The target is a YbhB/YbcL family Raf kinase inhibitor-like protein.

Target sequence: MVEMKIESNSFIANAFMPAKFSCEGQEVNPELMISDIPKEAKFLALIMDDPDAPNETFIHWIVWNIKTEGSKKTIPENSVPGTQGKNSAGKTGYIGPCPPTGTHRYYFKVFALKEKLLLRDGTARKELEEALQGKTIAKAQLMGKYTRR

Starting binder sequence: MTKEDKEEAARLAEKLGDVTATDEDFEKLKELLKKALAKKAYNAAAQLLELGFYYFEQAKKNGKKGVKKEDIEELEKYEKEYPDKFKDYYEKQ

This is the structural model for those sequences.
């Protein structure tokens, strides 16, 4: 049995993200390719976070109700693939890596679901995580590092 | 370039950022870097090079012995030899 996967053509998993996706560049989301999605899953949710932030995990991107296309889904670079929630900067959408010091790890976590989530635009991480409980049928993650250059 | 190379690179990238990395892991990184350069996969090569410098930074912070100056100098030579090809990887607004 093959597990669901998430990867990017823009960076090697666990390696460094190009500056393009960070506060030092265009600050747009990278291309993400999700594969081996369970056939029952009709939607994906995505949380991008930085657990290395100085006070608490910083939320960079929250999206839900991303429609699958069979067993695969490609999220294009610089796109809005579903309904976006509030990041830790208080804004809706993607905010790029911008570690104040050192190297931080950035996790793109994807969750597969059978049904749409009934959440309003601008929902924050806690509400999304509560809605995912008991509904997630597969998950995967991709990590990229970033250091200000 | 190959799926196997990408999986090996991802495994090394995870380990080299951790205190458990060994000299053998670094040698495997250098082999992948040379392979990426030979195949003109310059975005991959730039990422592998940045991992190499990151490894030495972490090793120094952790007081790890056996970090060789000639290994650092080898990475610096690759960086200097291909600066234009690495530009797209480091490009900023």
């Amino acid at each position: 049995m093959v597990e669901m996967k998430i990867e990017s053509n823009s960076f090697i998993a666990n390696a460094f993200m190009p500056a393009k996706f960070s506060c030092e560049g265009q600050e747009v989301n990278p291309e993400l390719m999700i594969s081996d999605i369970p056939k029952e899953a009709k939607f994906l949710a995505l949380i991008m976070d930085d657990p290395d932030a100085p006070n608490e995990t910083f939320i960079h991107w929250i999206v839900w109700n991303i429609k699958t296309e069979g067993s695969k889904k490609t999220i294009p670079e610089n796109s809005v693939p579903g309904t976006q929630g509030k990041n830790s900067a208080g804004k809706t959408g993607y905010i790029g890596p911008c570690p104040p010091t050192g190297t931080h790890r950035y996790y793109f976590k994807v969750f597969a679901l059978k049904e749409k989530l009934l959440l309003r635009d601008g929902t924050a991480r806690k509400e999304l995580e509560e809605a995912l409980q008991g509904k997630t049928i597969a998950k995967a993650q991709l990590m990229g590092k970033y250091t200000r250059r | 370039m190959t799926k196997e190379d990408k999986e090996e690179a991802a495994r090394l990238a995870e380990k080299l950022g951790d205190v458990t990395a060994t000299d053998e892991d670094f040698e495997k990184l250098k082999e992948l870097l040379k392979k990426a350069l030979a195949k003109k996969a310059y975005n991959a090569a730039a990422q592998l090079l940045e991992l190499g410098f990151y490894y030495f930074e972490q090793a120094k912070k952790n007081g790890k012995k056996g970090v060789k100056k000639e290994d650092i100098e080898e990475l610096e030579k690759y960086e200097k030899e291909y600066p234009d090809k690495f530009k797209d990887y480091y490009e900023k607004q």

All structures and binding outcomes here are computed predictions, and none comes from an experiment.

## Variant 1

Problem: The starting binder is the first reference. Its A44 grazes target I12, while its E50 rests on target F16 and forms a salt bridge with R149. How does A44S+E50Y fare?

Solution: The calculation disfavors it. S44 still grazes I12, and Y50 keeps the F16 contact. Losing the salt bridge with nothing in return is a plausible cause, though neither mutation is tested alone.

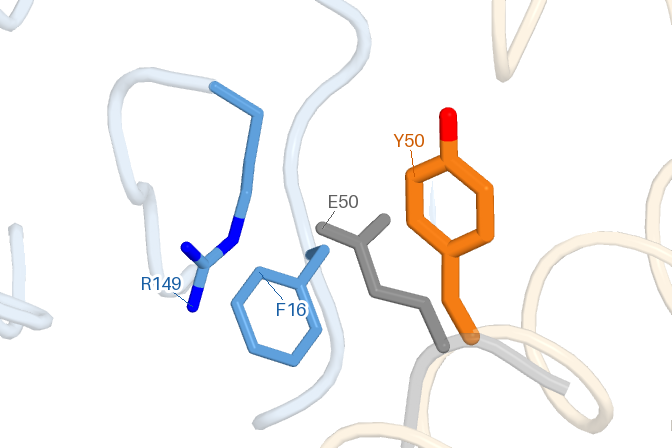
E50Y beside target F16 and R149, with the old side chain gray, the new one orange and target residues blue. The close-ups each come from a single predicted structure, whose polar contacts are dashed; the description keeps to bonds found in a majority of the models.

## Variant 2

Problem: Binder Q47, in helix 3, lies against target F11 and I12 and hydrogen-bonds to the I12 backbone. What does Q47W do?

Solution: It is strongly disfavored, and the binder can no longer be placed reliably. Tryptophan is probably too bulky to reproduce the slender glutamine's approach to the backbone.

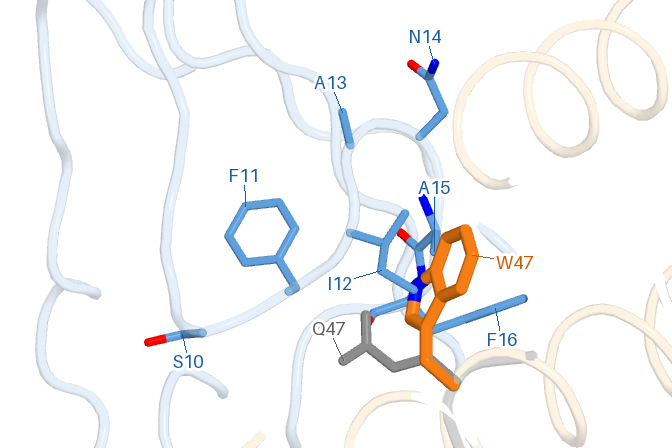
Q47W overlaid on the reference pose, with target residues S10 through F16.

## Variant 3

Problem: In helix 1, binder A10 touches target A13 and makes a backbone hydrogen bond with target N14, which binder E14 also touches. What follows from A10S+E14T?

Solution: The pair is disfavored. Both new residues hydrogen-bond to N14, but the contact with target A13 goes, as does a backbone hydrogen bond from binder A13 to target K145. The hydroxyls may not repay the close packing they replace.

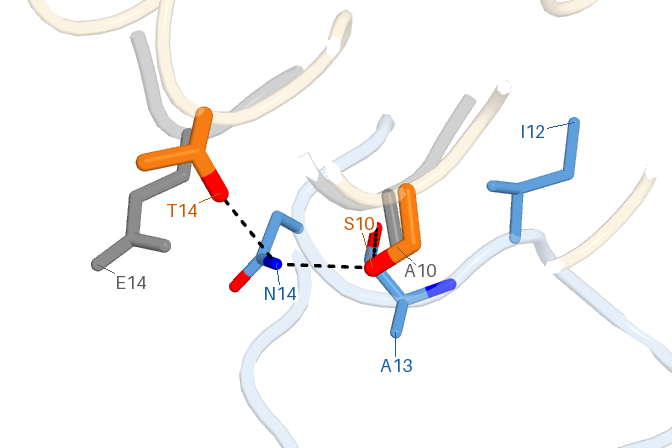
A10S+E14T with target I12, A13 and N14.

## Variant 4

Problem: Binder Q47 meets target F11 and I12 and bonds to the latter's backbone. How does Q47F, with a smaller ring than tryptophan, compare with the reference?

Solution: The calculation strongly disfavors it and finds no dependable binding arrangement. Both aromatics remove the amide, suggesting that this spot needs glutamine's shape and hydrogen bond despite its hydrophobic neighbors.

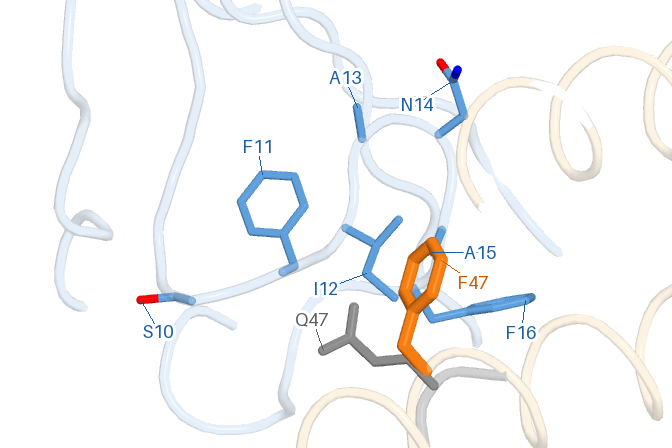
Q47F overlaid on the reference pose, with target residues S10 through F16.

## Variant 5

Problem: Binder Y54, in helix 3, sits against target F16, T103 and K145. What is the effect of Y54K?

Solution: This mutation is strongly disfavored, leaving the binder's placement uncertain. Lysine lacks the broad aromatic face and would bring a positive charge near K145, and either could be responsible.

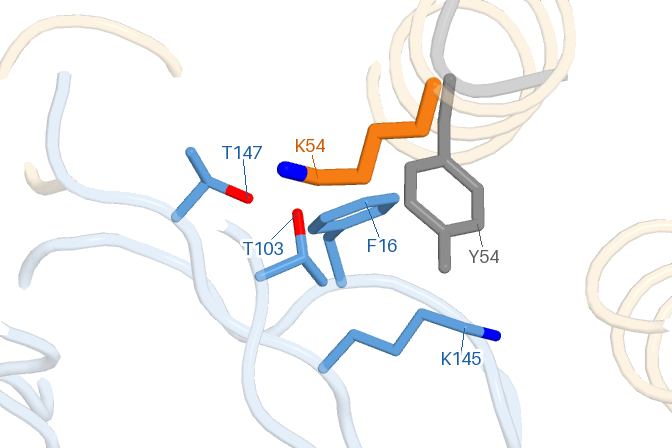
Y54K overlaid on the reference pose, with target F16, T103, K145 and T147.

## Variant 6

Problem: Binder loop residue V19 has no lasting target contact, and the terminal Q93 only brushes target G25 and Q26. How does V19L+Q93S fare?

Solution: It is favored and becomes the reference. L19 stays uninvolved, while S93 settles against G25 and hydrogen-bonds to the backbones of target E24 and G25. Binder Q47 and Y89 gain bonds to the target backbone at S10 and A19, respectively, although binder A13 loses its bond to target K145. A shorter side chain may let the tail lie closer, but L19 could also contribute.

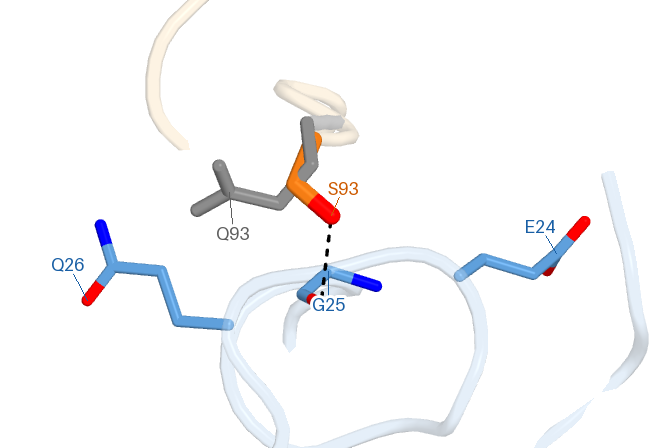
Q93S with target E24, G25 and Q26.

## Variant 7

Problem: In helix 4, binder P83 makes no steady target contact. Binder Y89 touches target P18 and R149, hydrogen-bonds to R149 and pairs backbones with A19. What does P83A+Y89F do?

Solution: The calculation favors it, and both mutations are carried forward. F89 gives up R149, keeps the A19 bond and lies across target F16, M17 and P18. Dropping the hydroxyl may suit this hydrophobic patch, and replacing proline may steady the helix; the effects cannot be separated.

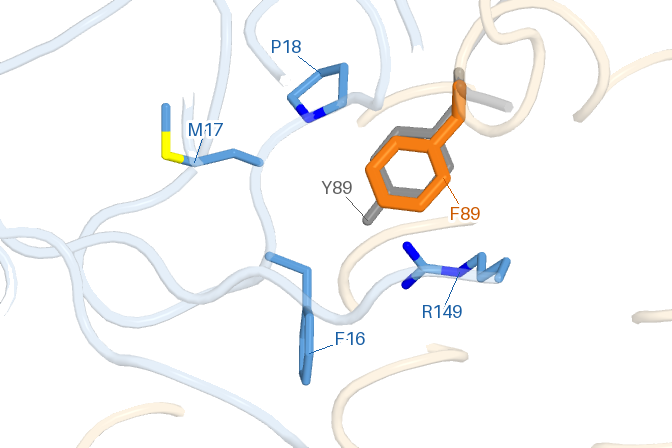
Y89F with target F16, M17, P18 and R149.

## Variant 8

Problem: Binder F89 now covers target F16, M17 and P18 and shares a backbone hydrogen bond with A19. What happens with F89S?

Solution: Serine is strongly disfavored. It retains no consistent target contact, even through its backbone, which suggests that the ring holds this end of helix 4 against the target.

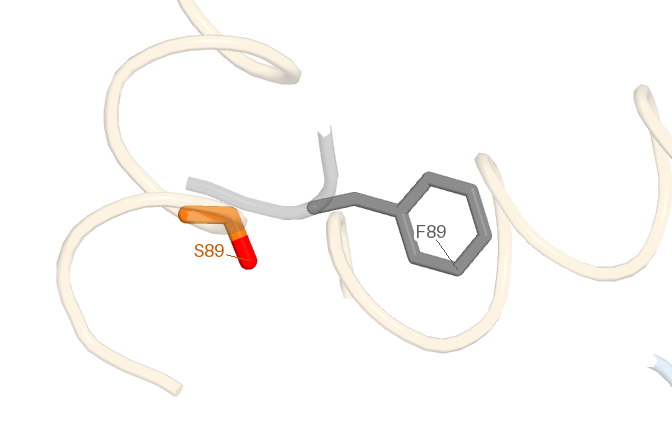
F89S, with the earlier binder laid onto the new pose and no target residue near enough to draw.

## Variant 9

Problem: Binder E50 touches target F16 and pairs with the charge of target R149, against which binder Y90 also rests. How does E50A+Y90R compare?

Solution: It is disfavored by the calculation. A50 still touches F16 and R90 touches R149, but the salt bridge is gone. Binder Q47 also loses its bond to target S10, and binder L48 its contact with target I12. Removing a negative charge while adding a positive one beside R149 is a likely cost.

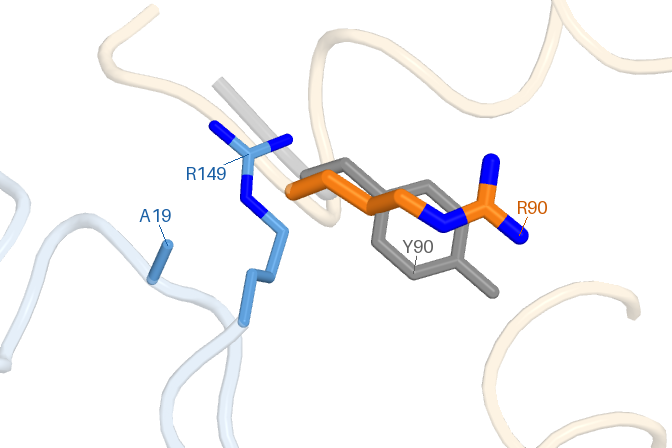
Y90R with target A19 and R149.

## Variant 10

Problem: Binder Y82, in helix 4, has no persistent contact with the target. What comes of Y82F, which removes its hydroxyl?

Solution: The calculation strongly disfavors it. F82 likewise stays off the target, yet binder L51 and F89 both lose target F16, and F89 also loses M17. The hydroxyl may support the binder's own shape, though the contacts do not establish this.

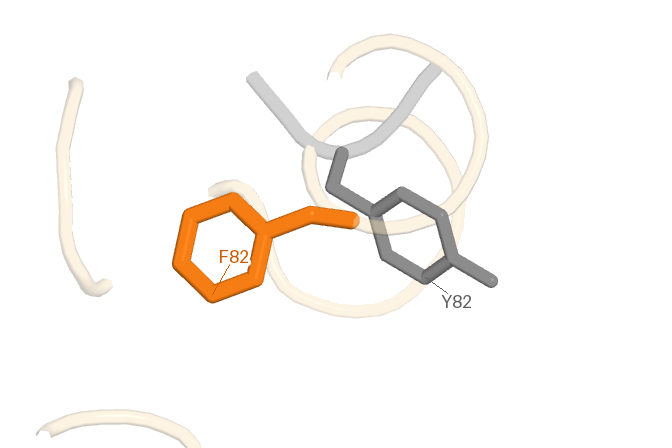
Y82F, with no target residue near enough to draw.

## Variant 11

Problem: Binder E7 skims target K5, and binder E91 skims target A19 and K20. What does E7K+E91Q do?

Solution: The calculation is indifferent, so the reference stands. K7 has no steady target contact, and Q91 keeps the same faint ones. Neither glutamate appears to gain much from the nearby lysines.

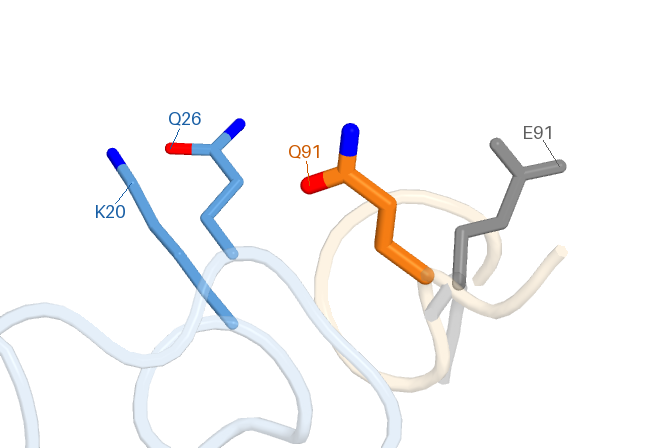
E91Q with target K20 and Q26.

## Variant 12

Problem: Binder E50 touches target F16 and forms a salt bridge with R149, while binder Y54 meets target F16, T103 and K145. How does E50M+Y54W fare?

Solution: It comes out about level and is not kept. M50 lies against F16 and R149, and W54 keeps tyrosine's partners while adding a hydrogen bond to T103. Binder F89 gains R149, but binder L51 loses target A15 and F16. The new contacts may offset the lost packing and salt bridge.

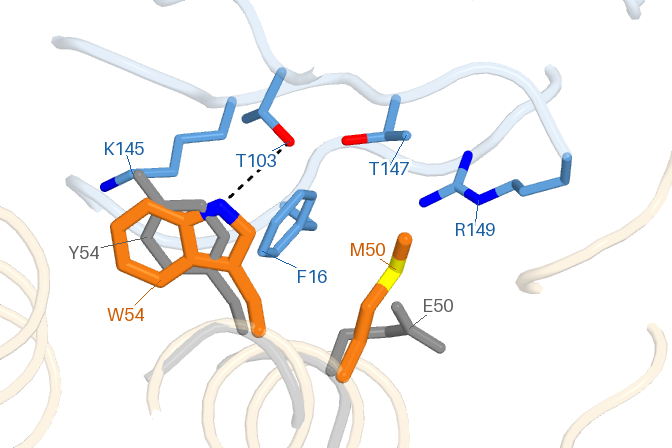
E50M+Y54W with target F16, T103, K145, T147 and R149.

## Variant 13

Problem: Binder L51, in helix 3, rests on target A15 and F16. What is the effect of L51V?

Solution: Valine is favored by the calculation and joins the reference. It keeps both partners, while binder E14 gains contact with target N14 and binder L48 loses target I12. The shorter hydrophobic side chain perhaps lets the helices seat more comfortably.

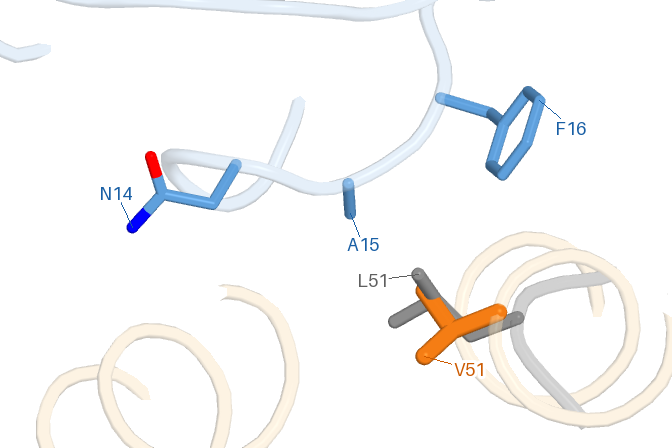
L51V with target N14, A15 and F16.

## Variant 14

Problem: Binder K6, in helix 1, lightly touches target N9 and I12. What follows from the charge reversal K6E?

Solution: It is neither favored nor disfavored, and K6 stays. E6 only brushes I12, while binder K3 gains a salt bridge with target E7. Such a peripheral charge pair may be worth little in water.

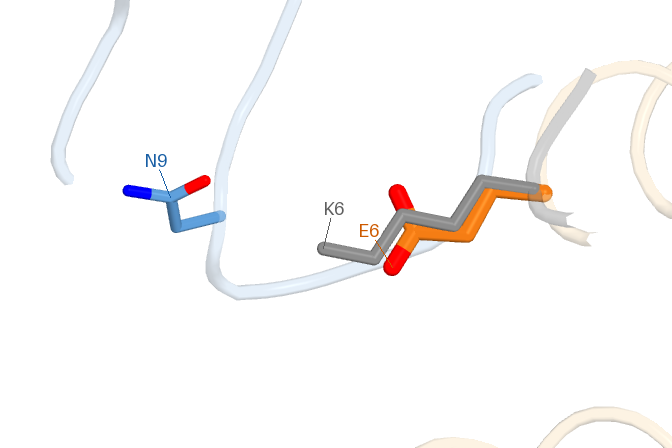
K6E with target N9.

## Variant 15

Problem: Binder E50 contacts target F16 and pairs with R149. Binder K92 forms a salt bridge with target E24 and hydrogen-bonds to the R149 backbone. How does E50R+K92L compare?

Solution: The calculation shows no clear preference, and the reference is unchanged. Both salt bridges go, but R50 keeps F16 and hydrogen-bonds to target T147, L92 leans on R149, and binder E91 reaches target G25. These replacements seem to compensate.

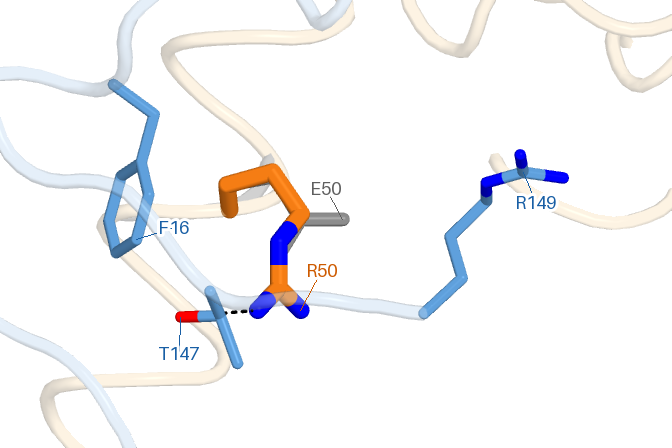
E50R with target F16, T147 and R149.

## Variant 16

Problem: Binder A13, in helix 1, sits against target N14. What does A13Y do?

Solution: It is strongly disfavored. Y13 spreads over target I12, N14 and A15, and binder M1 reaches I12. However, binder E14 loses N14, binder Q47 no longer packs against I12, and binder N43 loses its hydrogen bond to the target S10 backbone. The ring probably wedges these neighbors away.

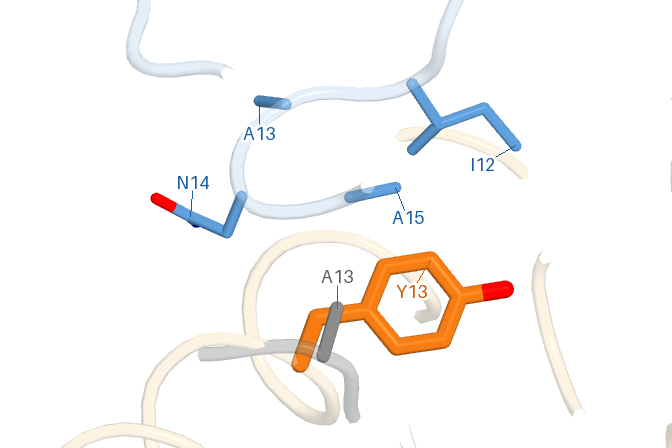
A13Y with target I12, A13, N14 and A15.

## Variant 17

Problem: Binder E91, in the tail, grazes target A19 and K20. How does E91L fare?

Solution: The outcome is essentially unchanged, so E91 stays. L91 rests on A19, but binder K92 loses its packing and salt bridge with target E24, apparently an even trade.

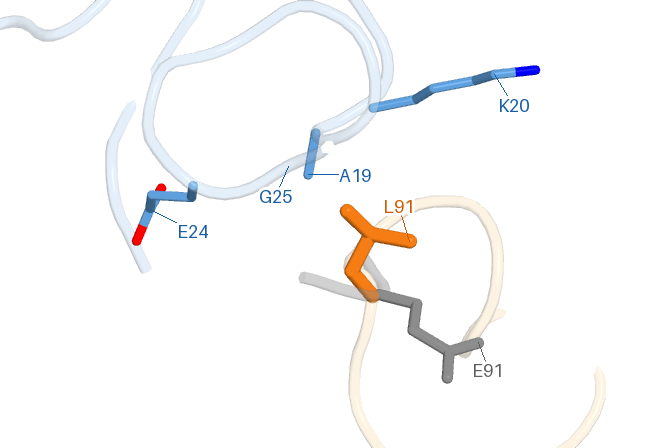
E91L with target A19, K20, E24 and G25.

## What the target wants

The best design carries V19L+L51V+P83A+Y89F+Q93S. The calculation strongly favors it over the start and predicts its interface with confidence.

Final binder sequence: MTKEDKEEAARLAEKLGDLTATDEDFEKLKELLKKALAKKAYNAAAQLLEVGFYYFEQAKKNGKKGVKKEDIEELEKYEKEYADKFKDFYEKS

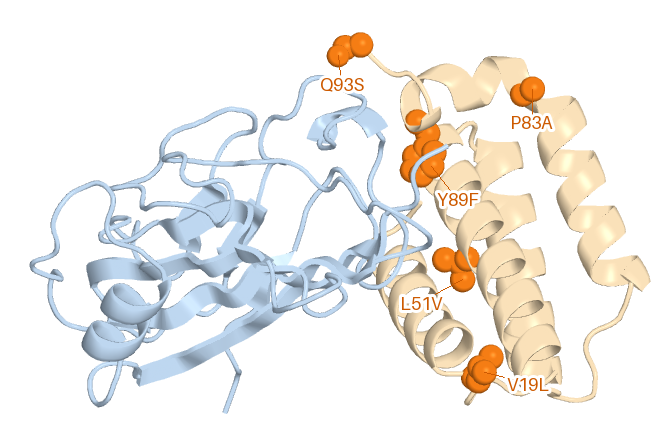
The final complex, with the target pale blue, the binder pale orange and side chains that differ from the start as orange spheres.

The predictions favor a binder that follows the target loop from S10 to P18 and surrounds target F16 with hydrophobic side chains. On the binder, this means an aromatic ring at 54, phenylalanine at 89 and a compact valine at 51. They also favor glutamine at 47, bonded to the target I12 backbone, and small alanines at 10 and 13 beside target N14.

At the edge, the favored design places binder E50 and Y90 against target R149, and binder K92 and S93 against target E24. The E50 salt bridge appears replaceable when other contacts make up for it, and the charge changes tried at binder positions 6, 7 and 91 matter little.

The predictions argue against bulky rings at binder positions 13 and 47, against trading the rings at 54 and 89 for charged or small polar residues, and against removing the hydroxyl of binder Y82, even though that residue makes no steady contact with the target.